# Editing an antibody Fv against a DM13 domain-containing protein

The target is a DM13 domain-containing protein from Bacteroidota, possibly a single domain of it. The binder, an antibody Fv, covers a site of strands and loops that mixes hydrophobic, polar and charged side chains.

Target sequence: MKTMITFMLASLLLVSCIRENTATEDLMEMAPENAALKFSGNFMQGPYGNNVNGRAEIYEKNGTYTLAFNDGFTISNGPDLYVYVSKEQQPSQFVSLGKLKSVNGGQIYTFTSSVNFDEYKYAVVHCQQYNHLFSYALLEKL

Starting design: VH: EVQLQESGAELMKPGASVKISCKATGYTISDSEIEWIKQRPGHSLEWIGEIIAGFGSAYYNEKVKGKVTFTADASSNTAYMQLSSLTSEDSAVYYCARRHNGDYYWGQGTTLTVSS VL: DIELTQSPATLSVTPGDSVSLSCRASQSVSIYLHWYQQKSHESPRLLIKYATTLQSGIPSRFSGSGSGTDFTLSINSVETEDFGVYFCQQHYSNPHTFGGGTKLDIK

Binder residues carry the prefix H: (heavy chain) or L: (light chain), and unprefixed residues are the target's. Numbering is sequential along each chain and follows no antibody scheme. All structures and binding changes here are computational predictions, not experimental observations.

Initially, CDR-H2 lies against M44, P47, Q89, L133 and Y136, while CDR-H3 reaches K141. The light chain meets a polar surface around S40, N42, R55, E57 and N70. Each round edits the parent, the best design up to that point.

## Round 1: H:I52→L + L:P95→V

H:I52 in CDR-H2 rests against M44 and Y136, while L:P95 in CDR-L3 has no stable target contact. The variant is predicted to outperform the parent in binding, and both edits are kept.

H:L52 retains Y136 and trades M44 for L138, and L:V95 stays off the target. Elsewhere, H:N101 gains a hydrogen bond to the K141 backbone, while L:Y92 loses one to D71. Leucine's shape may suit this hydrophobic patch better, but neither edit can be credited separately.

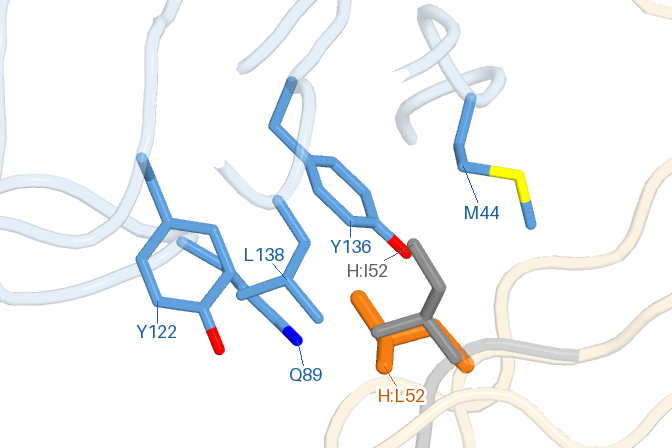
H:I52→L near M44, Y136 and L138, with the old side chain gray, the new one orange and target residues blue. Each close-up shows one of several predicted models, with close polar atoms joined by dashes; the text follows the consensus of the predictions, so the two can differ.

## Round 2: H:E33→K

H:E33 in CDR-H1 only grazes M44 and L138. Per the model, the edit probably boosts affinity, and it is carried forward.

H:K33 packs against L138. In the starting design the glutamate lies near E140, so relief of like-charge repulsion is a plausible reason, although no new salt bridge appears.

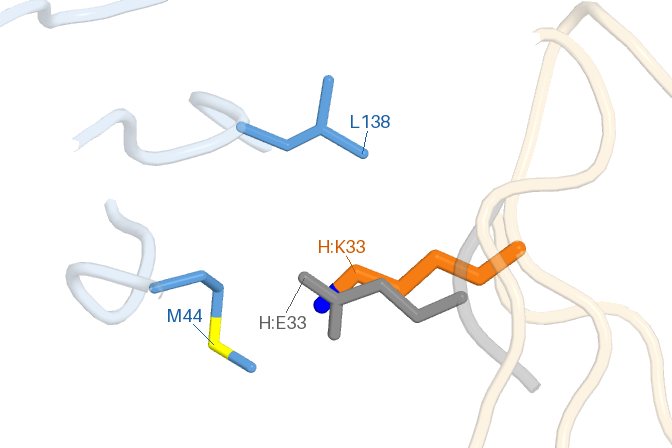
H:E33→K beside M44 and L138.

## Round 3: L:H91→D + L:S93→I

In CDR-L3, L:H91 hydrogen-bonds to R55 through its backbone, and L:S93 brushes N42. The model expects binding to rise, and this variant becomes the parent.

L:D91 keeps that backbone bond, adds another to N42 and forms a salt bridge with R55. L:I93 merely skims N42, N53, G54, N70 and G72. Pairing a carboxylate with the arginine is the likeliest benefit, though the edits are not separated.

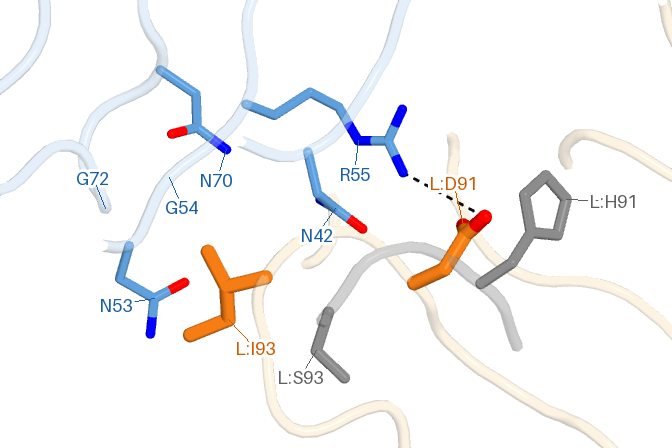
L:H91→D + L:S93→I among N42, N53, G54, R55, N70 and G72.

## Round 4: H:R99→K + L:I31→K

H:R99 in CDR-H3 makes marginal contact with E140, as L:I31 in CDR-L1 does with L37 and L142. Versus the parent, the variant is predicted to be the weaker binder, and it is dropped.

H:K99 still only grazes E140, L:K31 rests on L37, and H:N101 stops packing against K141. That loss may matter, but the contacts offer no clear explanation.

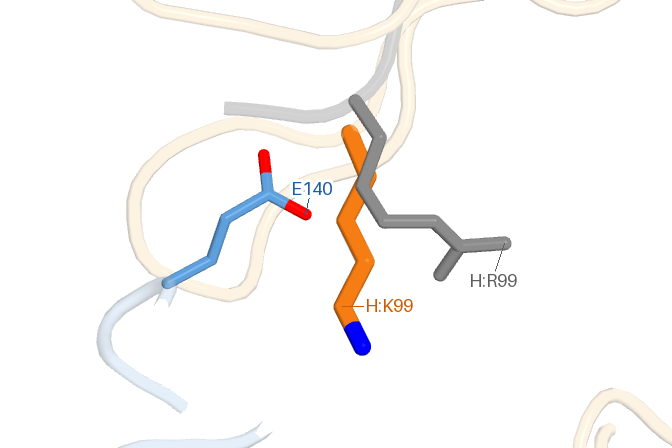
H:R99→K near E140.

## Round 5: H:E50→F + L:I93→L

H:E50 in CDR-H2 lightly touches N42 and M44, and L:I93 skims the surface around N53 and G72. The pair is predicted to harm binding, so the parent stands.

H:F50 packs against M44, and L:L93 against N53 and G72. However, L:Y92 loses its backbone bond to N42, and H:N101 its packing on K141. The new packing may come at the cost of displacing established contacts.

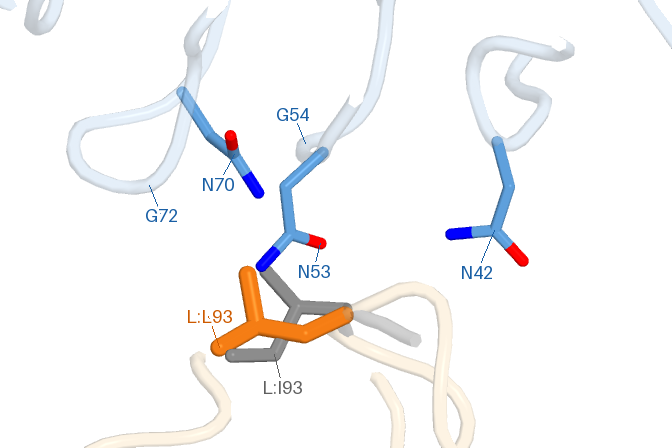
L:I93→L with N42, N53, G54, N70 and G72.

## Round 6: H:T28→S + H:Y104→V

Neither H:T28 in CDR-H1 nor H:Y104 in CDR-H3 contacts the target consistently. In the model, the Fv carrying both edits binds better than the parent, which it replaces.

The new residues also lack stable target contacts, and the backbone hydrogen bond between H:G102 and K141 disappears. The contacts do not explain the gain, though an indirect effect on loop shape is possible.

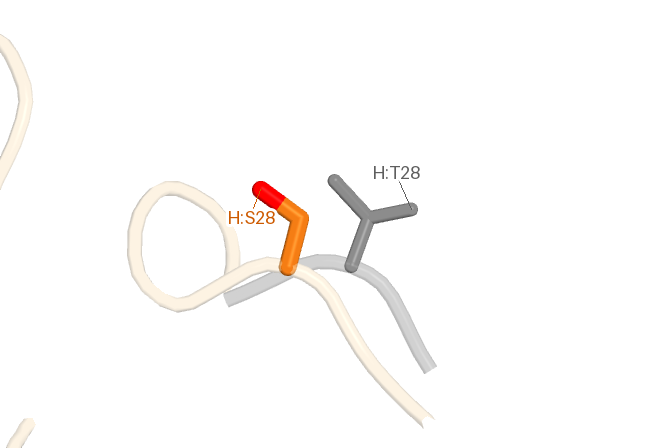
H:T28→S, with no target residue close enough to be drawn.

## Round 7: H:K33→L + L:Y32→H

In this parent, H:K33 just reaches N42 and M44. L:Y32 in CDR-L1 hydrogen-bonds to S40 and E57 and lies against both and R55. According to the model, the edits probably lower affinity, and neither is kept.

H:L33 packs against L138. L:H32 retains R55 and the bond to E57 but loses S40, perhaps because histidine is too short to span the same surface. Removing the charge of H:K33 may also contribute.

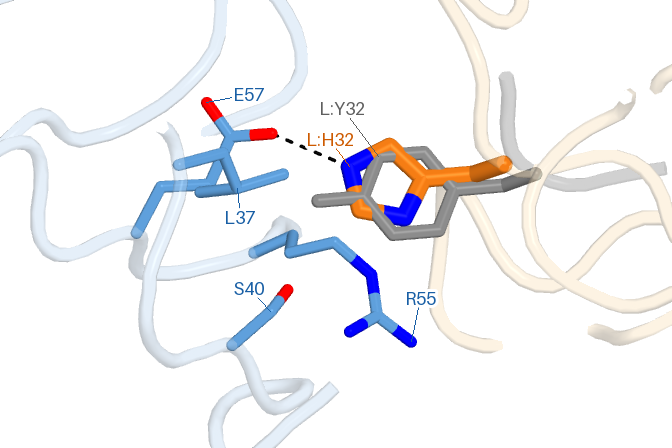
L:Y32→H with L37, S40, R55 and E57.

## Round 8: H:S57→F + L:D91→S

H:S57 in CDR-H2 sits against Y136, hydrogen-bonding to it and to the Q45 backbone. L:D91 engages N42 and R55. Binding is expected to fall, and the parent is retained.

H:F57 lies along Q45, G46 and P47 without the serine's hydrogen bonds. L:S91 keeps only the backbone bond to R55, giving up the salt bridge and the bond to N42. Lost polar contacts at either position could account for the decline.

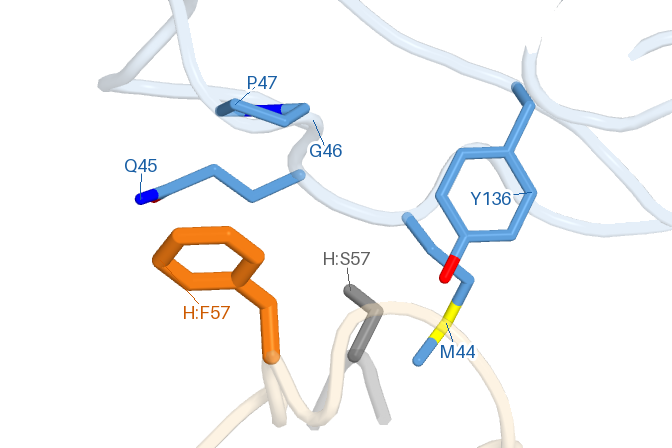
H:S57→F with Q45, G46, P47 and Y136.

## Round 9: H:S57→R + H:G102→L

H:S57 links Q45 and Y136, while H:G102 in CDR-H3 has only glancing contact with K141. The variant is predicted to be a far weaker binder than the parent and is discarded.

H:R57 leaves Y136, resting on Q45 and bonding to the G49 backbone. H:L102 meets L142, but neighbouring H:N101 loses its hydrogen bond and packing with K141, and H:F55 no longer packs against Q89. Added bulk plausibly shifts both loops.

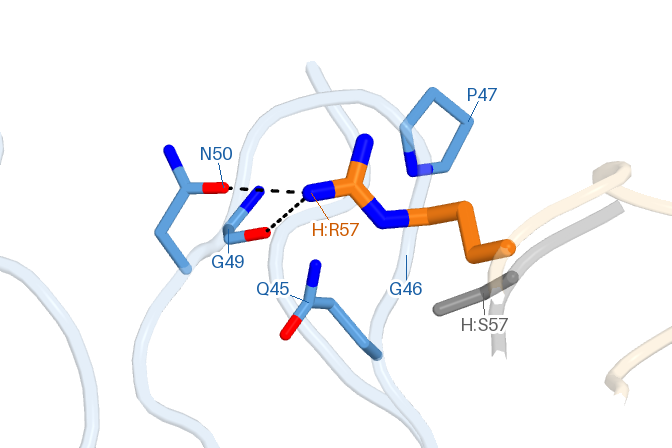
H:S57→R near Q45, P47 and G49, with the old binder laid onto the new pose.

## Round 10: H:Y59→F + H:R99→E

H:Y59 in CDR-H2 hydrogen-bonds to the V52 backbone, and H:R99 brushes E140. The computed effect on binding is unfavourable, so neither edit is adopted.

Lacking the hydroxyl, H:F59 loses the bond and settles on M44. H:E99 puts a negative charge close to E140. Both the missing bond and the repulsion are likely costs.

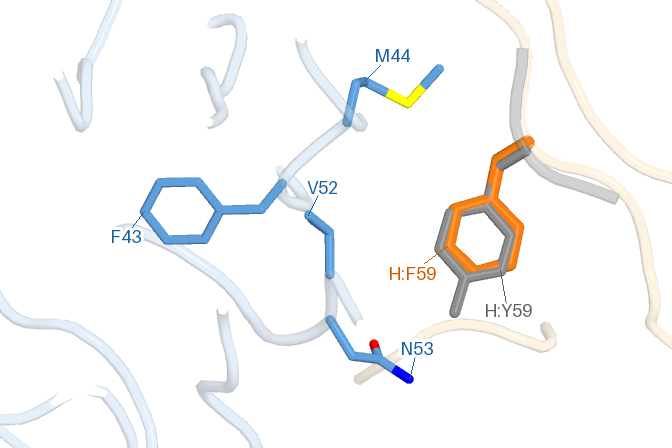
H:Y59→F with F43, M44, V52 and N53.

## Round 11: H:S57→K + L:Y32→E

H:S57 bonds to Q45 and Y136, and L:Y32 spans S40, R55 and E57. This variant is predicted to fall far short of the parent in binding and is set aside.

The model cannot place it reliably on the target, so its contacts are unknown. Glutamate would remove the aromatic ring and bring a like charge toward E57, while lysine may be too long for the serine's niche.

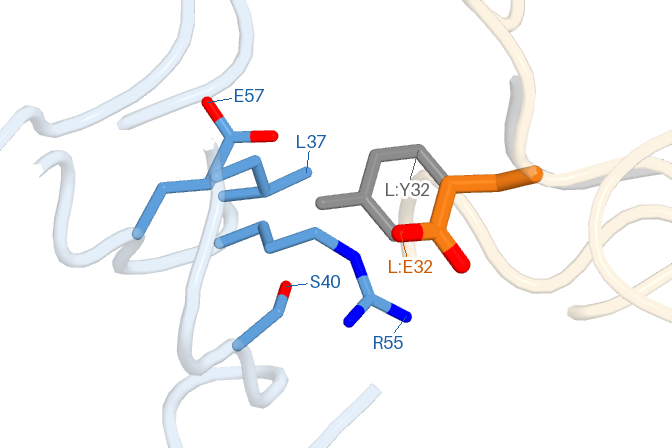
L:Y32→E near S40, R55 and E57, with the variant laid onto the parent's pose.

## Round 12: H:S57→G

This edit removes the side chain with which H:S57 bonds to Q45 and Y136. Per the model, it probably leaves affinity about the same, and the parent stays.

H:G57 hydrogen-bonds to Y136 through its backbone, and H:L52 gains packing on M44. The serine hydroxyl thus seems dispensable when a small residue maintains the link to Y136.

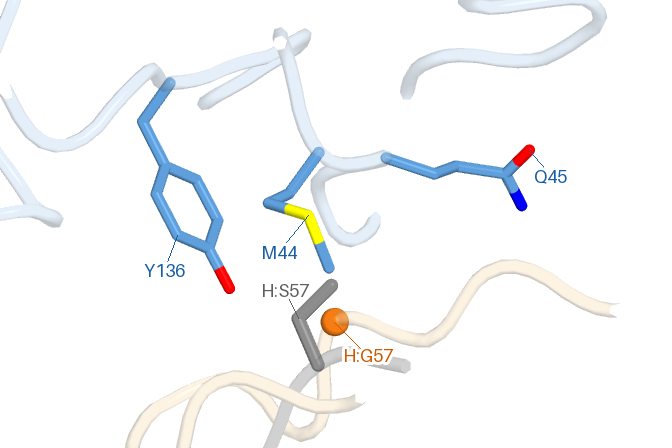
H:S57→G with M44, Q45 and Y136.

## Round 13: L:Y32→D

L:Y32 lies across S40, R55 and E57, bonding to the serine and the glutamate. The model expects binding to fall sharply, and the edit is rejected.

No dependable binding arrangement emerges. The edit stands alone, so a change here suffices for a large loss. Aspartate probably forfeits the ring's packing and repels E57, consistent with the glutamate variant in round 11.

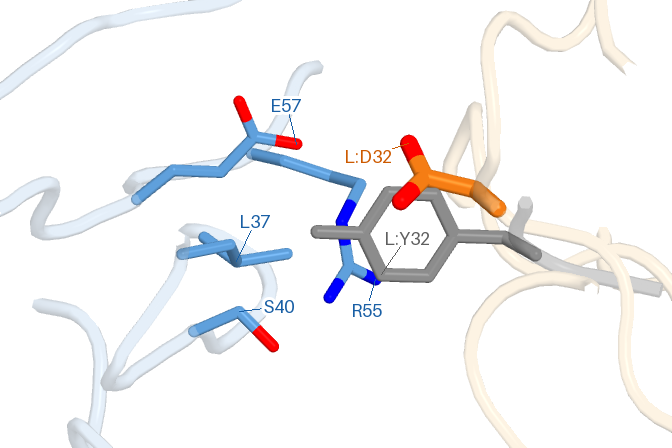
L:Y32→D with L37, S40, R55 and E57.

## Round 14: H:E50→L + H:S57→M

In this parent, H:E50 rests on M44, and H:S57 bridges Q45 and Y136. The variant is modelled as much the weaker binder and is not carried forward.

H:L50 preserves the M44 contact, but H:M57 loses Y136 and scarcely reaches Q45. H:N101 also loses its backbone bond to E140. The result fits a preference for small residues at H:57, although both variants that make H:50 hydrophobic also fare worse.

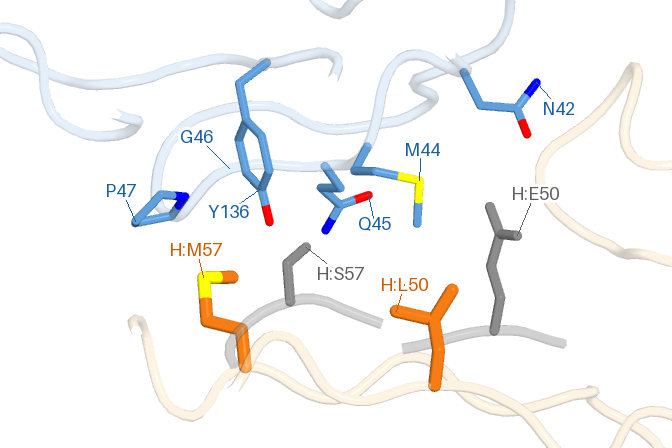
H:E50→L + H:S57→M with N42, M44, Q45, P47 and Y136.

## Round 15: H:S57→D

H:S57 offers a neutral hydroxyl to Y136 and the Q45 backbone. Substituting aspartate is predicted to matter little for binding, so the parent remains.

H:D57 loses the Q45 bond but still packs against Y136 and hydrogen-bonds to it. Together with glycine, this suggests that compactness and contact with Y136 count for more than the bond to Q45.

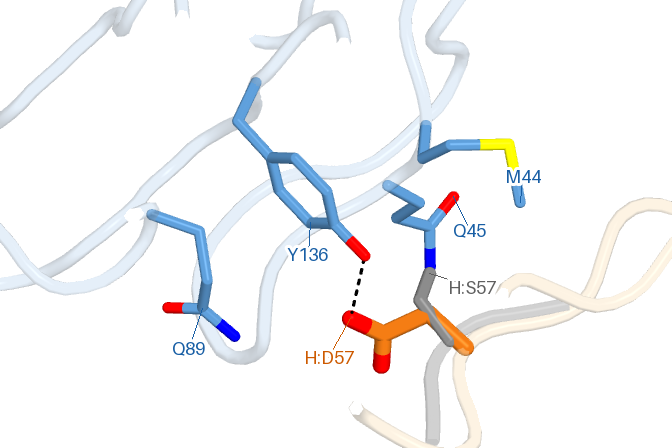
H:S57→D with M44, Q45, Q89 and Y136.

## The resulting design

The best design comes from round 6 and carries H:T28→S + H:E33→K + H:I52→L + H:Y104→V + L:H91→D + L:S93→I + L:P95→V. It is predicted to bind far better than the starting Fv, and its interface is modelled with confidence.

Final design: VH: EVQLQESGAELMKPGASVKISCKATGYSISDSKIEWIKQRPGHSLEWIGEILAGFGSAYYNEKVKGKVTFTADASSNTAYMQLSSLTSEDSAVYYCARRHNGDVYWGQGTTLTVSS VL: DIELTQSPATLSVTPGDSVSLSCRASQSVSIYLHWYQQKSHESPRLLIKYATTLQSGIPSRFSGSGSGTDFTLSINSVETEDFGVYFCQQDYINVHTFGGGTKLDIK

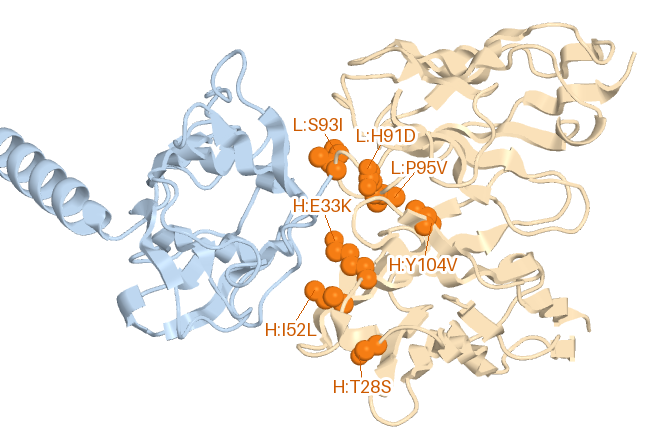
The final complex, with the target pale blue, the binder pale orange and side chains that differ from the start as orange spheres.

## What this target wants from a binder

On the polar surface, the predictions favour tyrosine at L:32, with its ring against R55 and its hydroxyl reaching S40 and E57. They also favour designs with aspartate at L:91 to pair with R55, although that edit is never tested alone. L:Y92, L:N94 and L:H96 extend the hydrogen bonding across N42, N53, N70 and D71.

On the hydrophobic surface, the favoured design sets H:L52 against Y136 and L138, and the ring of H:F55 against P47, Q89, Q90 and L133. H:57 appears to need a small residue that bonds to Y136, with serine, glycine and aspartate about equal. Lysine is preferred to glutamate at H:33. Polar side chains at H:Y59 and H:N101 bond to the target backbone at V52 and K141, respectively.

The clearest thing to avoid is an acidic residue at L:32. Paired edits also argue, less directly, against long or bulky residues at H:57, hydrophobic replacements for H:E50, bulk at H:102 and a negative charge at H:99 near E140. In these predictions, extra packing often fails to make up for lost polar contacts.